# Tuning a minibinder against an RNA 2',3'-cyclic phosphodiesterase

The target is the RNA 2',3'-cyclic phosphodiesterase from Amycolatopsis.

Target sequence: MSLFSALLPPVDVRASLRFALGVPRDVGERGGEDGAGDAAPRWTPESRWHVTLGFYGDDGPPGSPGDPARRLGLLREALAGRPPVTLRIEGAGTFPGVLWAAVHGGGLAGLAAAAGADLERRAYRPHLTLARWPREQNPPPAVARVLTAGCRTRSWTAREVVLLRGERIDGGTRYVPAGTVPLDGGARGGDGGGDTPSAPTGTAVHPERS

Starting binder sequence: LKNVKLSNGYTLLDVELMKDGGIDHYIMFVRAPDGRRYYYVHEEKNPTDELSDDELLDILEEQILDPSDFELVN

Predicted complex (target, then binder):
Amino acid sequence: MSLFSALLPPVDVRASLRFALGVPRDVGERGGEDGAGDAAPRWTPESRWHVTLGFYGDDGPPGSPGDPARRLGLLREALAGRPPVTLRIEGAGTFPGVLWAAVHGGGLAGLAAAAGADLERRAYRPHLTLARWPREQNPPPAVARVLTAGCRTRSWTAREVVLLRGERIDGGTRYVPAGTVPLDGGARGGDGGGDTPSAPTGTAVHPERS
Amino acid sequence: LKNVKLSNGYTLLDVELMKDGGIDHYIMFVRAPDGRRYYYVHEEKNPTDELSDDELLDILEEQILDPSDFELVN
């Protein structure tokens, strides 16, 4: 099963994308349009939406190179002291048989390189896969509608990297978290601000501010 | 809750509850008078029960008075 690191969009960003993609017509508005008959692509379930940073091959048993716990330790070391990254979705595109939303963020390429995405730096194209269809077929019409409308979300700040493991289930694949690595930018270790002690526990900024 | 007329020319299109980390996120999609779609997120921390439809409508009607926290939907 695959082992990879990713950034996960927050719940409202996911809901917004799903609302925009999963509504064949606006409520109360386009009753006159014949959207019927659009062959849809296979939409990626929201639970599998992610922005990949690095792939590590298949998972393996404890103590092997594919051991998820070992990979998590390597990630923690490689990402130590790195700051949060602010992302947004804007635009859409395709690979053969794949529709994706374009992801933007300063620092994403550096984060991906540190996470081990350096098979070839030019190969990193941050994106979120939205749908698939057989690559030998023309894209279903819904793909063209998404390309024309484009995707757009608010910006959000990613404050942790998630190590994910693919797990086969009936009807496809589920991604199971194997651990997380904070992007807290102030962690000592490398740093410039050497006299700051531990990160403050009071930063529990919030959940609320409510 | 779908297609509920609100004050000031808004229409509630849909509400989605998403649970994450001990927080209930109520994501409320509306159409504004300008014809565009937006959403507002209301969070309940460590809730004991889900909010009722009437409670959600009350919250949303208050937020329509100052919609600066609404996010545009593509």

All structures and binding effects described here are computed predictions, not measurements.

## Round 1: K45E

K45E is a predicted loss for binding. Binder Lys45, on strand 4, only grazes Arg209 and Ser210 at the target's C-terminus. A glutamate might seem a natural partner for that arginine, but the variant cannot be placed reliably on the target, so there are no new contacts to explain the loss. The starting design remains the parent.

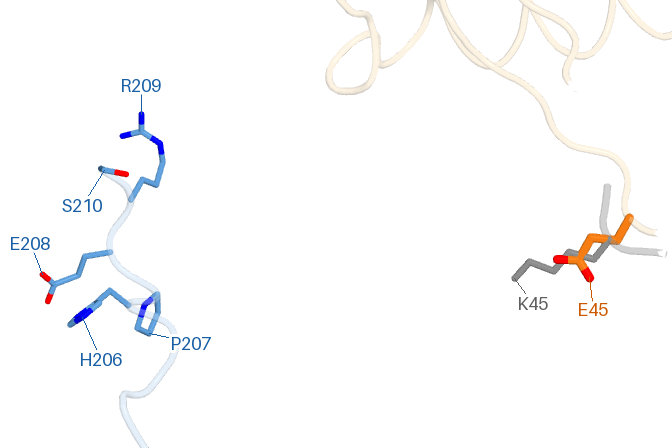
K45E near target residues His206 to Ser210, with the old side chain in gray, the new one in orange and the target's residues in blue. Dashes in these pictures mark polar contacts in a single prediction; a bond that most other predictions lack is treated as absent in the text.

## Round 2: H25W

Following H25W, the modelled complex is less stable. Binder His25, on strand 3, rests against Val11 in a target helix. Tryptophan still reaches that valine, but the binder shifts on the target. The larger indole may be hard to seat without disturbing the surrounding fit, and histidine stays.

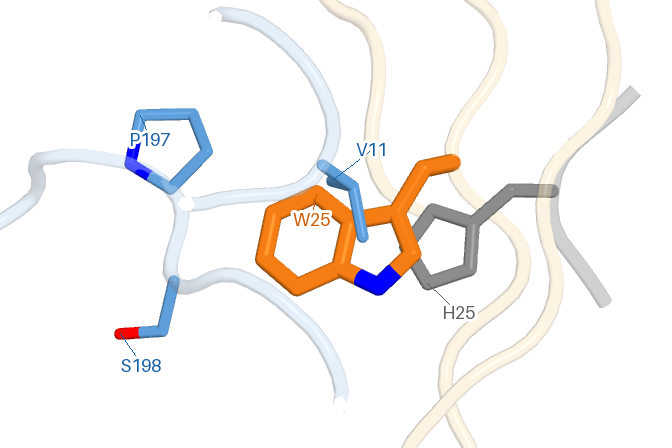
H25W with target Val11, Pro197 and Ser198.

## Round 3: M18Q

The M18Q variant, set against the parent, is predicted to bind about equally well. On strand 2, binder Met18 covers target Val11 and Ala15, whereas the more polar glutamine merely brushes target Arg18 and Arg25.

As the binder moves, its Val73 leaves target Phe19, but its Glu16 also escapes the like charge of target Glu46. Less repulsion could be offsetting less packing. The replacement is not kept.

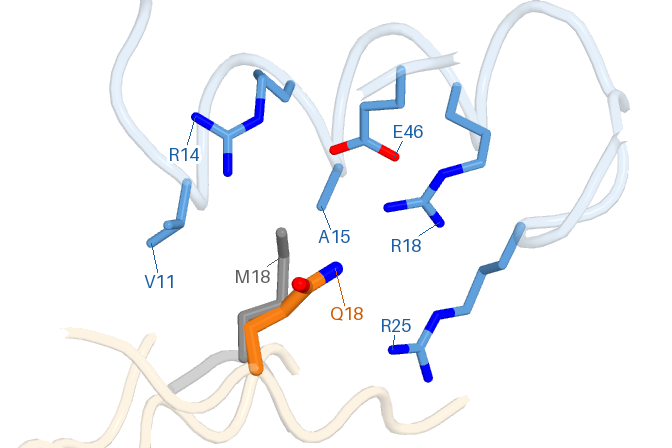
M18Q among target Val11, Arg14, Ala15, Arg18, Arg25 and Glu46.

## Round 4: E71Y

For E71Y, we'd expect binding to be stronger than the parent's. Binder Glu71, on strand 5, lies against target Arg154. Tyrosine keeps that contact and extends it to Thr196 and Pro197 in a target loop, plausibly because an aromatic face suits both the flat end of an arginine and a proline ring.

The binder also repositions, separating its Glu16 from target Glu46, which may contribute. This variant becomes the parent.

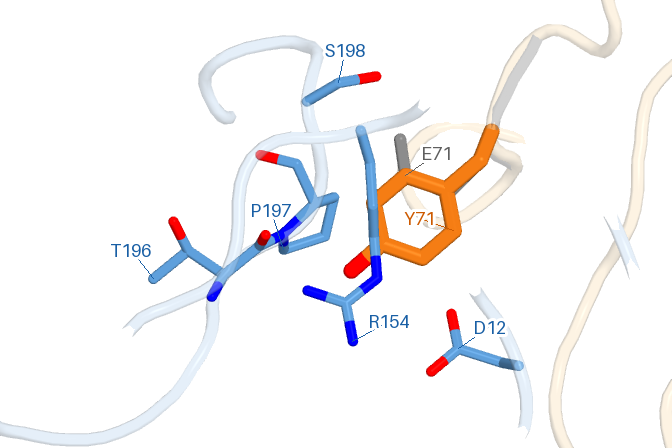
E71Y, with the old binder laid onto the new pose, beside target Asp12, Arg154, Thr196, Pro197 and Ser198.

## Round 5: F29L

As a variant of the parent, F29L is a weaker binder in the prediction. Binder Phe29, on strand 3, spans Ala15, Ser16 and Phe19 along the target helix, while leucine reaches only Phe19.

The binder rearranges around that target ring: Leu13 loses contact, Glu16 and Ile27 gain it, and Arg37 trades packing for a hydrogen bond to its backbone. These adjustments apparently cannot make up for a broad aromatic surface, so Phe29 stays.

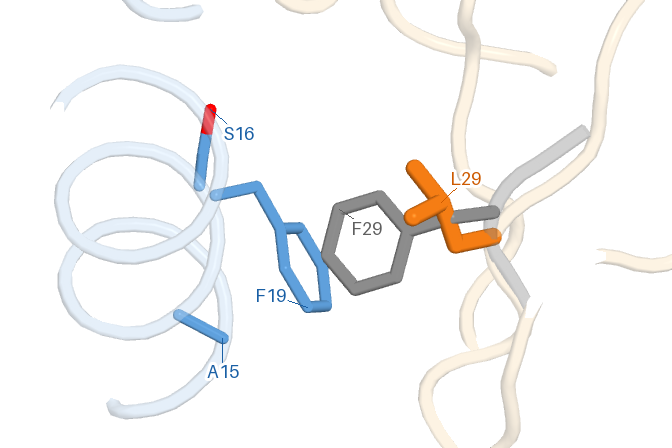
F29L facing target Ala15, Ser16 and Phe19.

## Round 6: F29V

The replacement is F29V, and the computed verdict is strongly destabilizing for binding. Valine is shorter than leucine and presumably even less able to cover target Ala15, Ser16 and Phe19, although this variant has no dependable placement in which to check. Valine generally suits strands, so the likelier problem is reach and shape. The parent is unchanged.

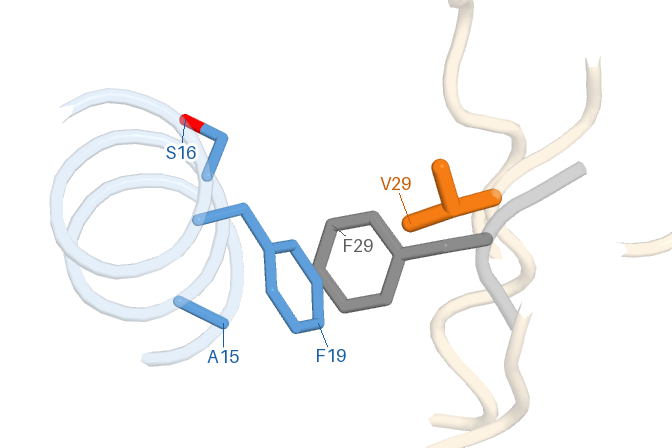
F29V with target Ala15, Ser16 and Phe19.

## Round 7: V41Q and N74F

Together, V41Q and N74F are a predicted gain for binding. On strand 4, binder Gln41 sits against target Asp12 as valine did, now offering a polar group near the carboxylate. At the binder's C-terminus, Phe74 gives up asparagine's hydrogen bond to the backbone of target Gly150, keeps the contact with Arg152 and adds Thr153.

A salt bridge also appears between binder Asp14 and target Arg25. Better polarity matching and broader packing could both help, but neither replacement is tested alone. Both pass into the new parent.

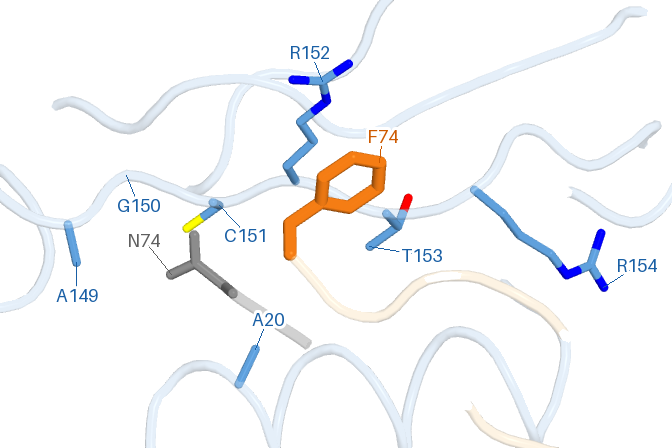
N74F with target Ala20 and the stretch from Ala149 to Arg154.

## Round 8: H25Y

Following H25Y, the predicted complex is about as stable as before. Tyrosine takes over histidine's contact with target Val11, and the binder shifts. Its Gln41 gains a hydrogen bond to the backbone of target Asp12.

In exchange, binder Asp20 leaves target Val11, binder Pro67 leaves target Pro200, and the backbone hydrogen bond between binder Phe70 and target Ser198 is lost. The changes seem to balance, and His25 is retained.

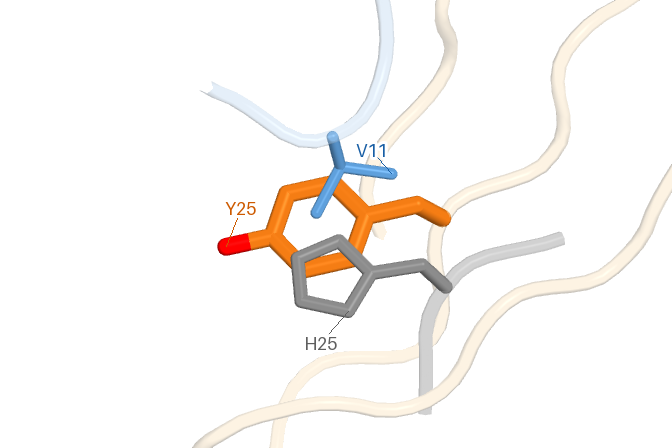
H25Y beside target Val11.

## Round 9: L1M

Set against the parent, the L1M variant is computed to be a stronger binder. Position 1 lies in the binder's N-terminal loop, where neither leucine nor methionine makes lasting contact with the target. Elsewhere, the salt bridge from binder Asp14 to target Arg25 disappears. The contacts do not explain the gain, but Met1 is carried forward.

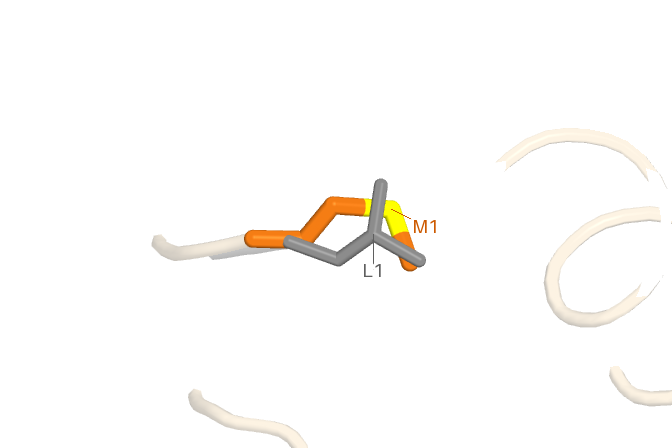
L1M, with no target residue close enough to be drawn.

## Round 10: Y10F

With Y10F, we'd expect weaker binding than the parent's. Binder Tyr10, on strand 2, makes glancing contact with target Pro200, and phenylalanine has no persistent target contact at all. Only the hydroxyl is removed, so it seems to matter, perhaps by positioning the ring or supporting the binder's own structure. So faint a contact is a thin explanation by itself. Tyr10 stays.

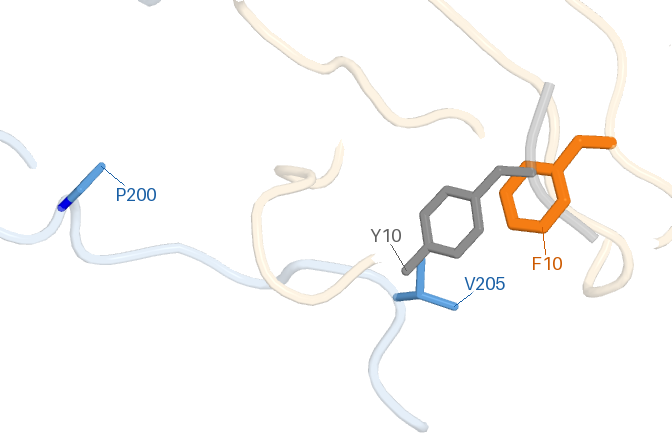
Y10F with target Pro200 and Val205.

## Round 11: Y10I

As a variant of the parent, Y10I is predicted to be a far weaker binder. Isoleucine skims target Pro200 much as tyrosine does, so the contacts leave this large loss unexplained. Taken with the phenylalanine result, it suggests that both the ring and the hydroxyl count, possibly through their effect on the binder's fold. The replacement is dropped.

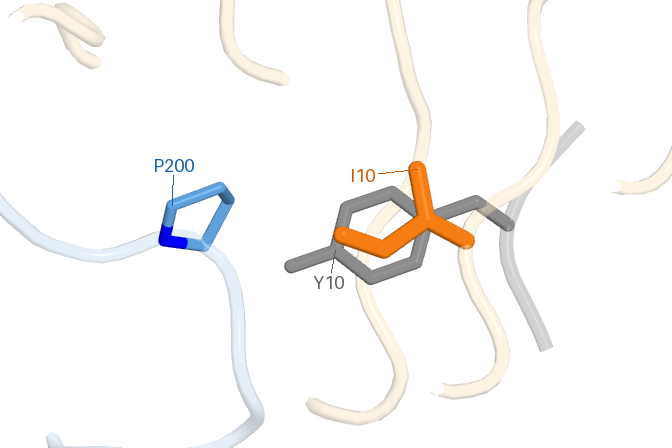
Y10I beside target Pro200.

## Round 12: H25L

For H25L, the computed verdict is a large destabilization of binding. Leucine meets target Val11 as histidine does, but binder Asp20 loses its contact with that valine. The same contact goes in the tolerated tyrosine variant, so it cannot be the whole story.

Across the replacements at this position, a reasonable inference is that a flat, moderately sized ring with a polar group fits best. Tryptophan may be too large, while leucine offers neither ring nor polarity. His25 is kept.

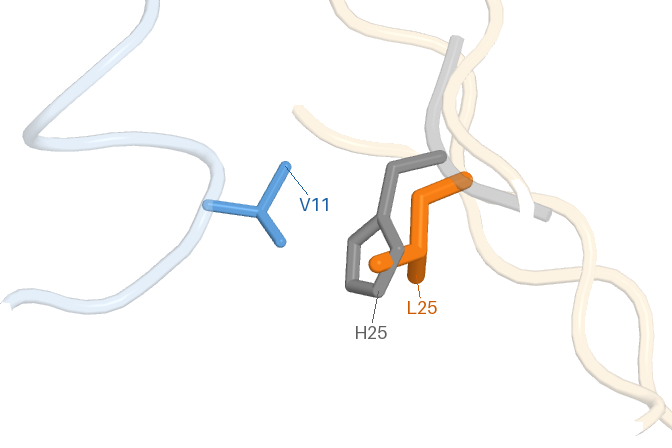
H25L next to target Val11.

## Round 13: F74W

F74W is predicted to be binding-neutral. At the binder's C-terminus, tryptophan lies against target Arg152 and Thr153 just as phenylalanine does. A hydrogen bond appears elsewhere, from binder Asp34 to target Thr201, without a net benefit. The smaller ring probably already covers what this patch offers, and the parent keeps Phe74.

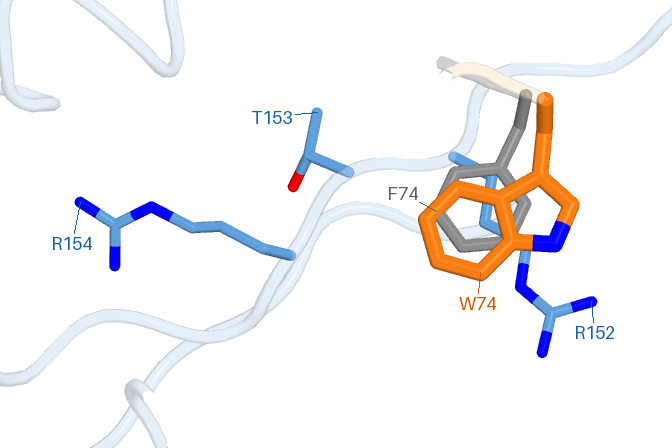
F74W with target Arg152, Thr153 and Arg154.

## Round 14: V15I

After V15I, the modelled complex is about equally stable. Binder Val15, on strand 2, is only just within reach of target Arg25, and the same holds for isoleucine. Both are branched residues comfortable in a strand, and the extra carbon seems to find nothing useful at this edge of the interface. Valine stays.

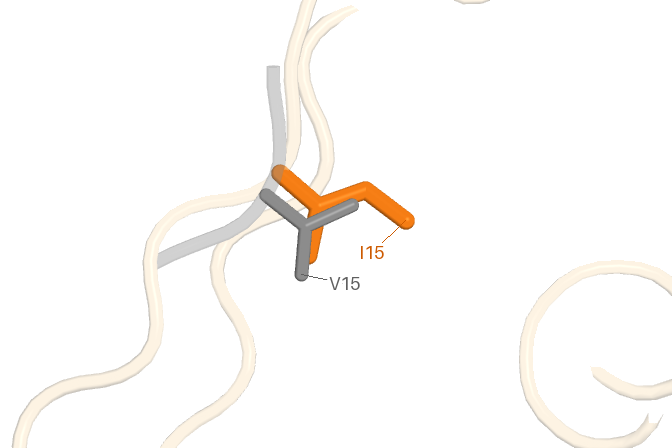
V15I, with no target residue near enough to be shown.

## Round 15: F70L and Y71D

The variant carrying F70L and Y71D, set against the parent, is predicted to bind far more weakly. On strand 5, binder Phe70 rests on target Pro200 and forms a backbone-to-backbone hydrogen bond with Ser198, whereas leucine holds no stable target contact. Binder Tyr71 lies against target Arg154 and Pro197, whereas aspartate loses both and ends up near the like charge of target Asp12.

The binder shifts as well. Lost packing, a lost hydrogen bond and repulsion probably combine, though the blame cannot be divided between the replacements. Neither is kept.

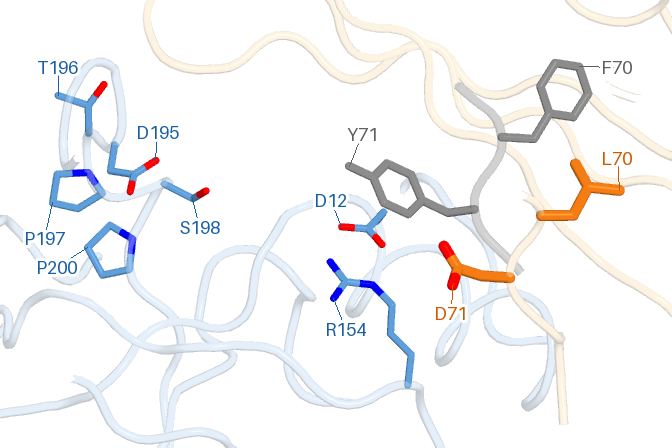
F70L and Y71D with target Asp12, Arg154, Asp195 to Ser198, and Pro200.

## Round 16: V15Q

For V15Q, we'd expect binding on par with the parent's. Where binder Val15 only brushes target Arg25, the glutamine variant makes a backbone hydrogen bond to it. Such a bond at the rim probably competes with water and adds little. With isoleucine also neutral, the position looks tolerant, and the parent stands.

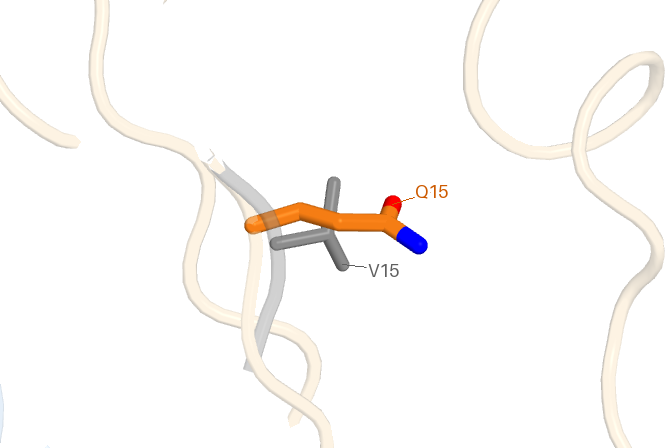
V15Q, with no target residue close enough to appear.

## The final design and what the target wants

The best design is the parent established in round 9, carrying L1M, V41Q, E71Y and N74F. It is predicted to bind far better than the starting design, and its interface is modelled with confidence.

Final binder sequence: MKNVKLSNGYTLLDVELMKDGGIDHYIMFVRAPDGRRYYYQHEEKNPTDELSDDELLDILEEQILDPSDFYLVF

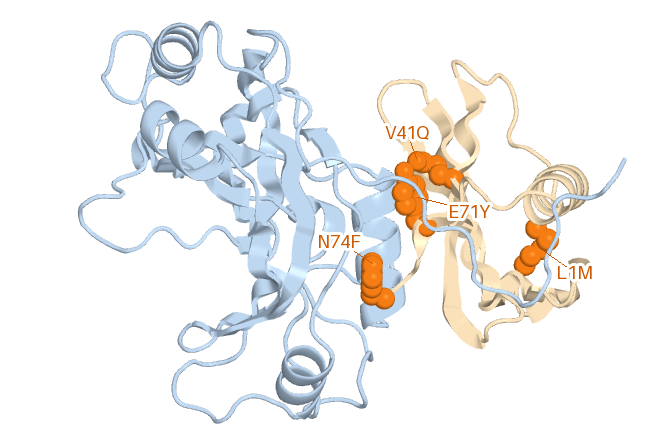
The whole final complex, with the target in pale blue, the binder in pale orange and the side chains that differ from the start as orange spheres.

The predictions favor a sheet laid along the target helix from Val11 to Ala20. At its center, binder position 29 wants phenylalanine to span target Ala15, Ser16 and Phe19, with binder Leu13, Arg37 and Val73 also gathered around Phe19. Binder Met18, Asp20 and His25 meet target Val11, and position 25 does best with histidine or tyrosine. Binder Ile27, Tyr39 and Gln41 surround target Asp12, with Tyr39 supplying a hydrogen bond, while binder Glu16 forms a salt bridge with target Arg18. Many of these residues are never varied, so their individual worth is untested.

Against the target's loops, the predictions favor aromatic side chains. The clearest case is binder Tyr71 on target Arg154 and Pro197. Binder Phe70 joins Tyr38 and Pro67 at target Pro200 and pairs its backbone with target Ser198, and either phenylalanine or tryptophan at binder position 74 covers target Arg152 and Thr153. Away from the main contacts, the binder does better with Tyr10 and Met1 for unclear reasons, while position 15 is permissive.

The predictions argue against aliphatic replacements for the binder's rings at positions 10, 25 and 29, tryptophan at 25, removal of the Tyr10 hydroxyl, and glutamate at 45. They also strongly disfavor trading both strand 5 rings for leucine and aspartate, which strips away loop packing and brings a negative charge close to target Asp12.